# Nanobody design against a Lachnospiraceae PqqD family protein

Target sequence: MKRYQLRYAAGTYWLSDTNPEGSVIPRPLELNETATEIWKMLEDGKKTEEIAEIFSEGNEGQKKEIQHDIEQFIDQLRQNNIDI

Starting nanobody: QVQLQESGGGLVQAGGSLRLSCAASGRTIRNLIIGWFRQAPGKEREFVAAIEWYPGSTKYVDSVKGRFTISRDNSKNTVYLEMNSLKPEDTAVYYCGAQRFYLGNYYDEGKYDYWGQGTQVTVSS

Folding the sequences together gives this model.
Amino acid sequence: MKRYQLRYAAGTYWLSDTNPEGSVIPRPLELNETATEIWKMLEDGKKTEEIAEIFSEGNEGQKKEIQHDIEQFIDQLRQNNIDI
Amino acid sequence: QVQLQESGGGLVQAGGSLRLSCAASGRTIRNLIIGWFRQAPGKEREFVAAIEWYPGSTKYVDSVKGRFTISRDNSKNTVYLEMNSLKPEDTAVYYCGAQRFYLGNYYDEGKYDYWGQGTQVTVSS
Repeated sequence: MKRYQLRYAAGTYWLSDTNPEGSVIPRPLELNETATEIWKMLEDGKKTEEIAEIFSEGNEGQKKEIQHDIEQFIDQLRQNNIDI
Repeated sequence: QVQLQESGGGLVQAGGSLRLSCAASGRTIRNLIIGWFRQAPGKEREFVAAIEWYPGSTKYVDSVKGRFTISRDNSKNTVYLEMNSLKPEDTAVYYCGAQRFYLGNYYDEGKYDYWGQGTQVTVSS
């Protein structure tokens, strides 16, 4: 059963922890549509390099930039108590 | 780093149309969120429209929905804002900005790392 659930509500996407650990109930995290799509790929088990390759369309410079951006996104998720 | 250059502004009568361009150089816009903001004299810069890089969804402030269309041409590294049915209250300097997808929501100007110089749009009565 998935710990994190995506919901669309109030015109935007929300990522929530449906089985939180500890004494603090985390607030849902608002994601833009781009972040939501990257989240779905990460949740499916794709590695950051693999996701970057999909979007780079054969350009190594773009791949590196996209991979860095995805790594920063993962860091932001972890700062918001979402461990993927 | 990315450099952004707006063009296409000018003077137009109410009910008229303009197309703004935001041409990027230095890097591809493919993995960036591109947004248009506007600032009227004495007012805060406000969100107008944005396009996300994947899957390419478009977002608009309510006052421009149905009148403005944002689009992206990755082959030209350019984003467009087509403005129809223009009103005097649309008069402003229009800025394009770019942000990385991971930090932003599209309407928060503080999340945009790169900005153009702006282009003036004036809509006369």

The site on this PqqD family protein is mostly helical, with hydrophobic I38, F55, I66 and F73 among acidic E33, E37, E65 and D69. The nanobody's CDR1 starts near target Q62 to D69, CDR2 near E33 and T34, and CDR3 between N32 and Q76.

All structures and binding outcomes here are computed, not measured. Numbering is sequential along each chain, with no antibody scheme. Mutations are in the nanobody, and each design is compared with the baseline, the best so far.

## CDR3 and CDR2 at the acidic residues

The first design, R100N, replaces an arginine resting against target D69. The predicted outcome for target engagement is no change. Asparagine only grazes D69, but new contacts from binder L103 and N105 may compensate.

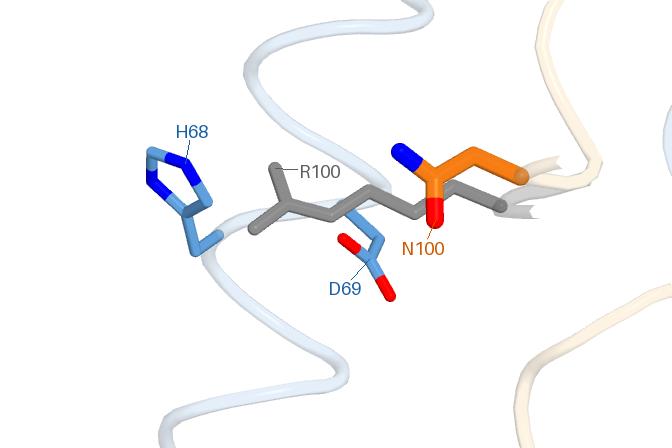
R100N near target H68 and D69, with the old side chain gray, the new one orange and the target blue. Throughout, dashed lines are the polar contacts of just the one model drawn; the description keeps to bonds found in a majority of the models.

E52R replaces a glutamate that packs on target N32 and E33 and hydrogen-bonds to T34 and the backbone of E33 and T34. Placed in the baseline, it shifts predicted binding unfavorably. No reliable pose emerges, so although a positive charge beside E33 looks attractive, arginine may fit this spot poorly.

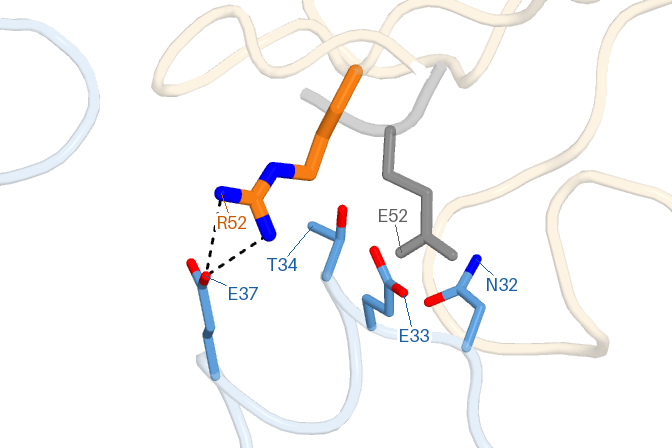
E52R with target N32, E33, T34 and E37.

Y107T changes a tyrosine that just brushes target E30. It probably makes no difference to binding. Threonine has no lasting contact, and binder K59 loses its salt bridge to target E33, suggesting that neither interaction is critical.

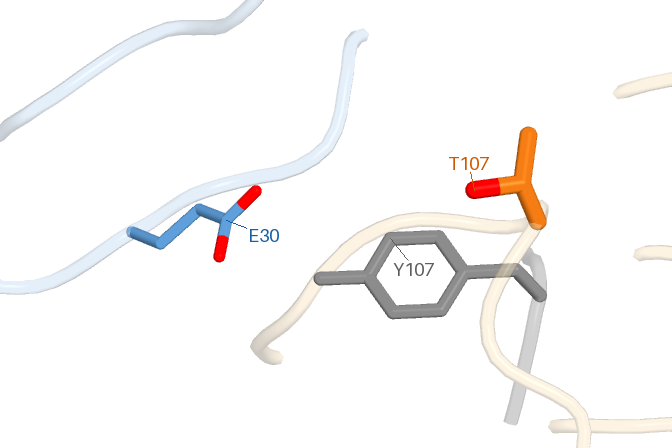
Y107T near target E30.

## CDR1 and CDR2 around target F55 and E33

R30Y/W53Q replaces an arginine that salt-bridges target E57 and hydrogen-bonds to Q62, and a tryptophan lying on target T34 and F55. Modelled engagement is unchanged. Tyrosine packs along target F55 to E57 and Q62, with hydrogen bonds to E57 and the F55 backbone, while glutamine hardly reaches T34. A gain and a loss may cancel.

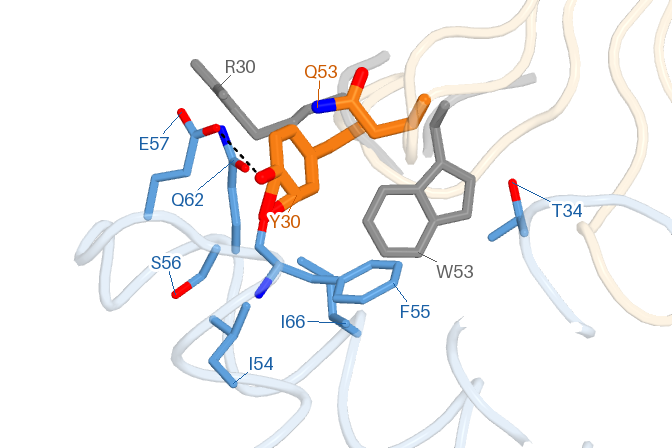
R30Y/W53Q with target T34, F55, E57 and Q62.

S57V removes a hydroxyl hydrogen-bonded to target E33. This leaves predicted binding where it was. Valine packs against E33 instead, so the hydrogen bond appears replaceable.

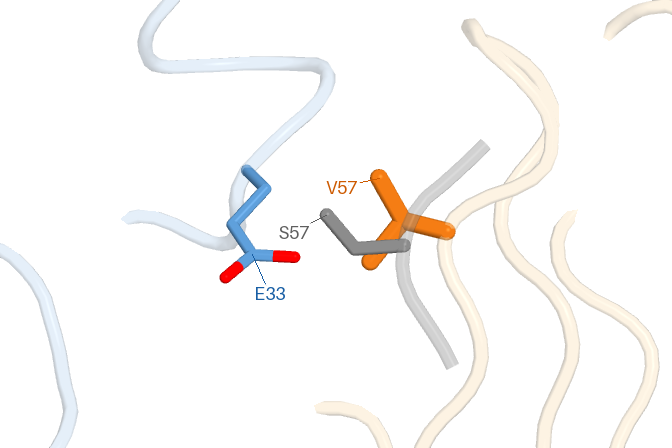
S57V beside target E33.

Y54E replaces a tyrosine whose ring lies on target E37 and F55 and whose backbone hydrogen-bonds to T34. It probably impairs binding. The variant cannot be placed with confidence, plausibly because it gives up aromatic packing and brings a negative charge toward E37.

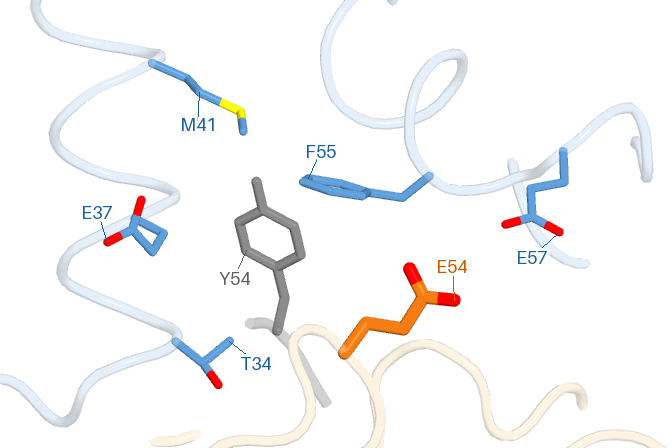
Y54E laid onto the earlier design's pose, with target T34, E37 and F55.

R30Y/E52Y replaces both the arginine bonded to target E57 and Q62 and the glutamate bonded to E33 and T34. No change in engagement is predicted. Binder Y30 packs on target Q62 and I66, and Y52 on N32 and E33. The glutamate's hydrogen bonds are dispensable in this pairing, so neither their loss nor bulk alone readily explains E52R.

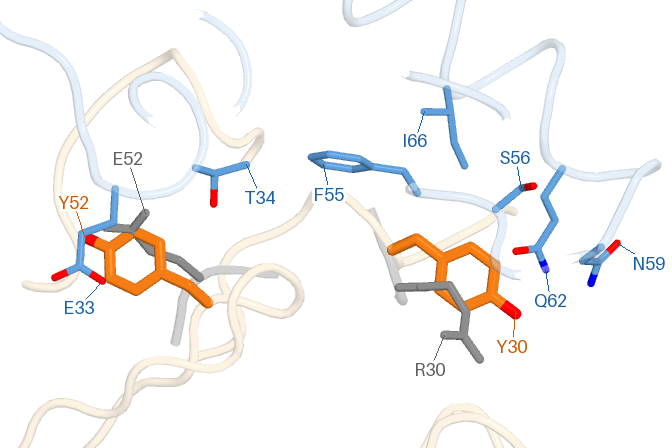
R30Y/E52Y with target E33, T34, Q62 and I66.

P55S changes a CDR2 proline that sits against target E33. It shifts computed binding favorably and becomes the baseline. Serine keeps that contact, binder S57 now packs on E33 too, and K59 hydrogen-bonds to the backbone of target G11, while binder N31, W53 and Y54 lose contacts. A more flexible loop may settle differently, but the contacts give no clear explanation.

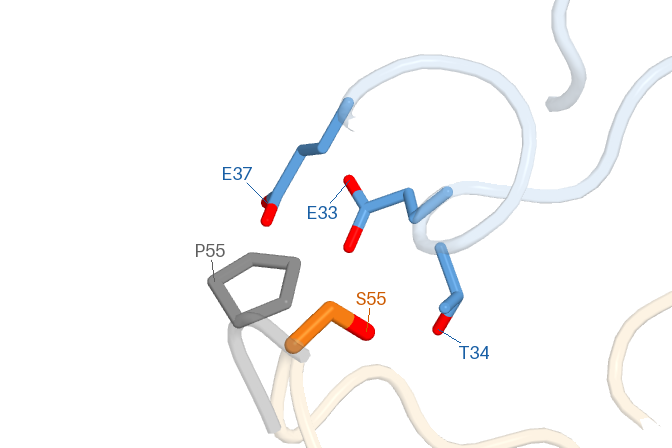
P55S with target E33, T34 and E37.

## Contacts at target D69, N32 and E33

R100K changes an arginine that, in the new baseline, forms a salt bridge with target D69. It probably has no effect on binding. Lysine packs on D69 and keeps the bridge, so either positive side chain seems to serve.

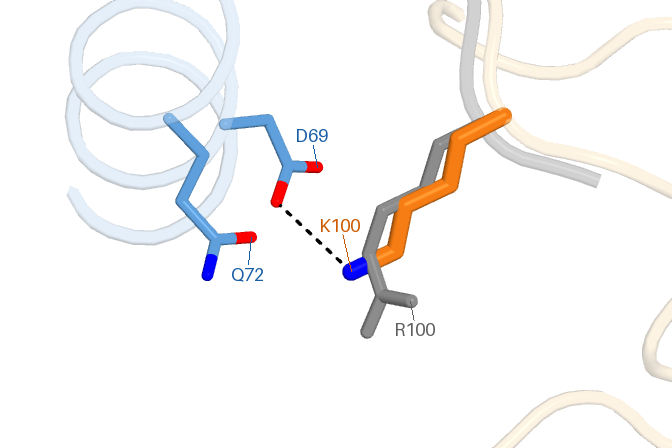
R100K with target D69 and Q72.

I33L alters a CDR1 isoleucine in marginal contact with target N32. The predicted outcome is an improvement, and it joins the baseline. Leucine is just as marginal, but binder N31 regains target I66, and CDR3 rearranges: F101 trades N32, T34 and I38 for Q76, while Y102 reaches T34. The benefit is presumably indirect, through the seating of the loops.

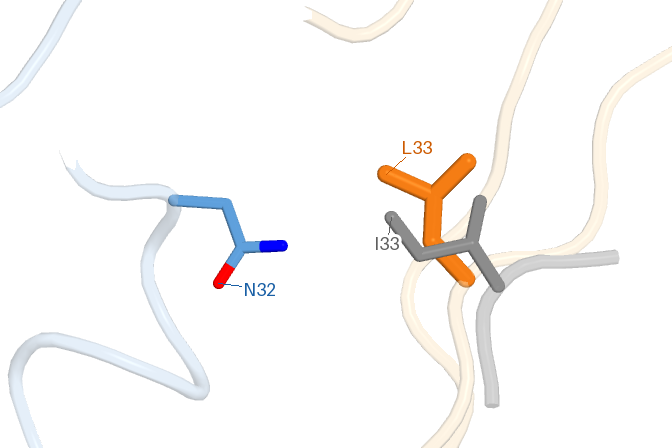
I33L near target N32.

R100N is now made in a baseline where the arginine salt-bridges target D69. It shifts modelled binding unfavorably. Asparagine only skims D69 and Q72. The starting design had no such bridge to lose, which may explain why the same mutation was neutral there.

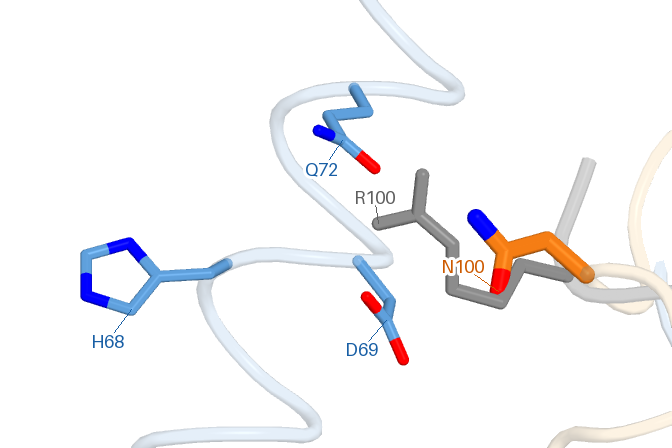
R100N with target H68, D69 and Q72.

S55E replaces a serine in light contact with target E33 and T34. It probably impairs binding severely. Glutamate lands near the like charges of target E33 and E37, binder E52 also comes close to E33, and binder T28 and N31 lose contacts. Electrostatic repulsion is the likely cause.

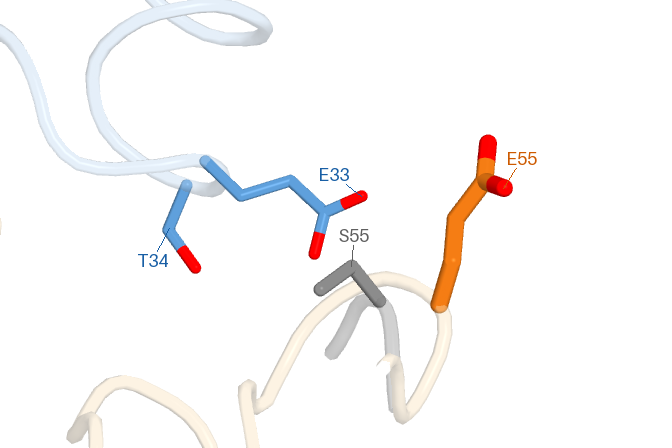
S55E beside target E33 and T34.

## CDR1 at target F55 and I66

N31L replaces an asparagine that packs on target F55 and I66 and hydrogen-bonds to D69. The computed result is better engagement, and the mutation is kept. Leucine gives up the hydrogen bond but packs on I38 as well as F55 and I66, while binder F101 returns to target N32 and T34. A nonpolar side chain likely suits this hydrophobic patch better than an amide, which is costly to strip of water.

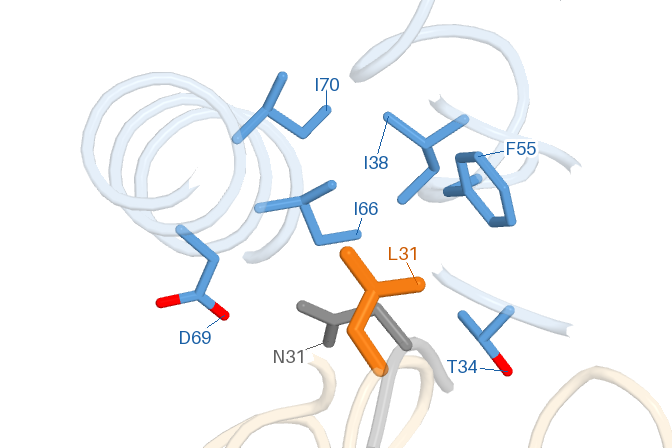
N31L with target I38, F55, I66 and D69.

R30I/L32Y replaces an arginine bonded to target E57 and the F55 backbone, and a leucine with no persistent target contact. The pair shifts predicted binding favorably and enters the baseline. Isoleucine packs on target F55 and I66, while tyrosine only brushes D69. Wider hydrophobic cover is a plausible reason, but neither mutation is tested alone, so neither can take the credit.

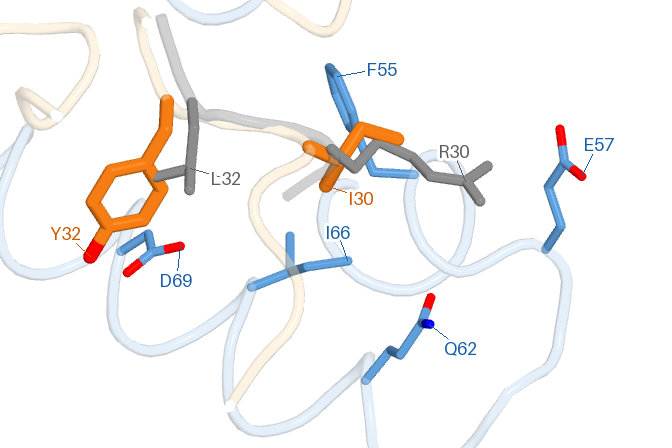
R30I/L32Y with target F55, E57, I66 and D69.

## CDR3 and the CDR2 turn

F101V/N105F replaces a phenylalanine that packs on target T34, A35, I38, D69 and F73 and hydrogen-bonds through its backbone to N32, plus an asparagine grazing E30. It probably makes no difference to binding. Valine reaches only N32 and T34, and F105 finds no stable partner. Binder L31 extends to target D69 and I70, perhaps making up for the missing ring.

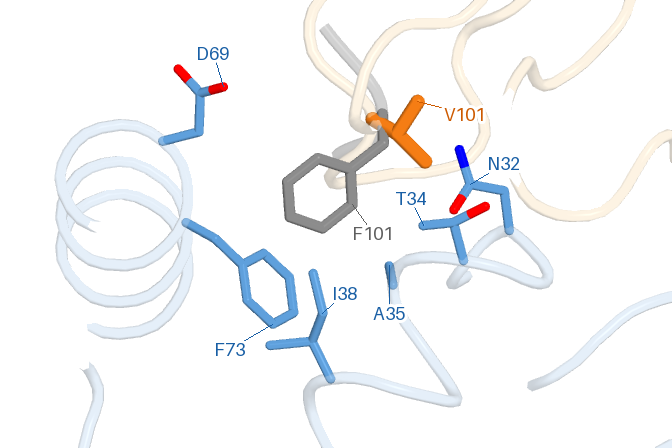
F101V with target N32, T34, I38, D69 and F73.

L103G removes a side chain that makes no consistent contact with the target. The expected outcome is no change in engagement. Glycine makes none either, so this position seems to contribute little directly.

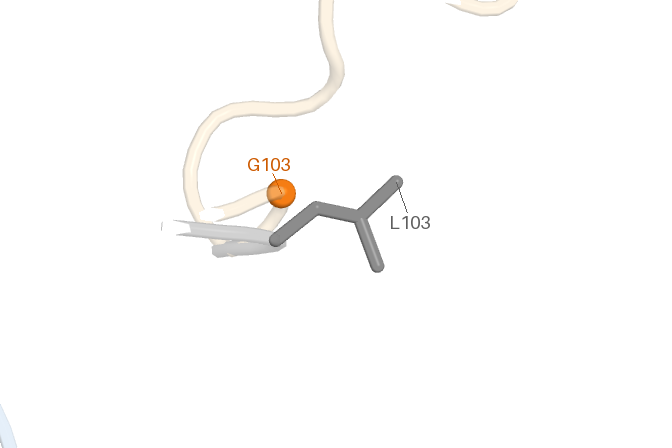
L103G, with no target residue close enough to be drawn.

S55P restores proline in place of a serine lightly touching target E33 and T34. Predicted binding stays about level, and the baseline keeps serine. Proline packs on E33, and hydrogen bonds return from the binder's Y54 backbone to T34 and from its S57 to E33. Serine's earlier advantage apparently depends on the surrounding sequence.

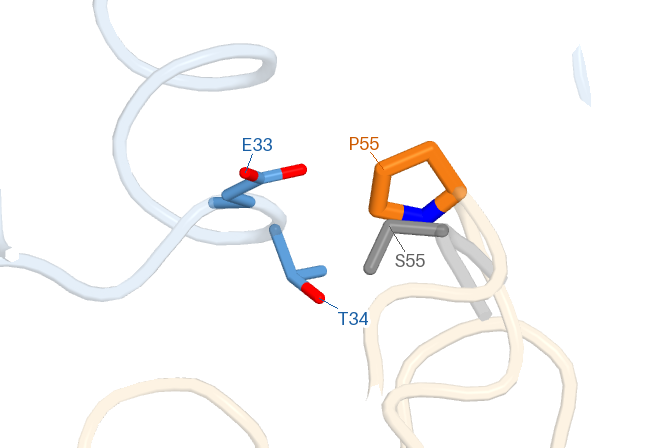
S55P with target E33 and T34.

## The resulting interface

The best design carries R30I/N31L/L32Y/I33L/P55S. It is predicted to bind far better than the starting nanobody, with a confidently modelled interface.

Final nanobody: QVQLQESGGGLVQAGGSLRLSCAASGRTIILYLIGWFRQAPGKEREFVAAIEWYSGSTKYVDSVKGRFTISRDNSKNTVYLEMNSLKPEDTAVYYCGAQRFYLGNYYDEGKYDYWGQGTQVTVSS

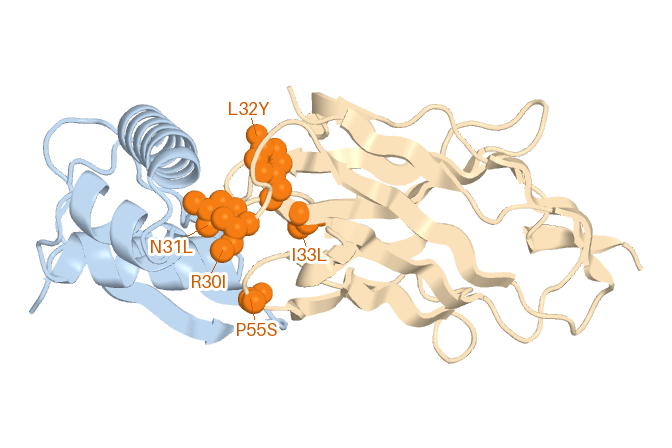
The whole final complex, with the target pale blue, the nanobody pale orange and side chains that differ from the start as orange spheres.

The predictions favor nonpolar CDR1 side chains over the patch formed by target I38, F55 and I66. Leucine at binder 31 is the clearest case, with isoleucine at 30 supported only alongside Y32. Leucine at binder 33 seems to help indirectly. At the edge, binder R27 salt-bridges target D69 and T28 hydrogen-bonds to E65, though neither is varied.

In CDR2, the predictions favor keeping aromatic Y54 against target E37 and F55, and a small neutral residue, serine or proline, at binder 55. Binder E52 hydrogen-bonds to target E33 and T34, although tyrosine is tolerated there alongside R30Y. In CDR3, F101 and Y102 cover the surface from target T34 to Q76, yet valine at 101 is tolerated alongside N105F. Binder 100 prefers arginine or lysine wherever it can bridge to target D69.

The changes to avoid are glutamate at binder 54 or 55, near target E33 and E37, arginine at 52, and a neutral replacement for R100 where that bridge is present.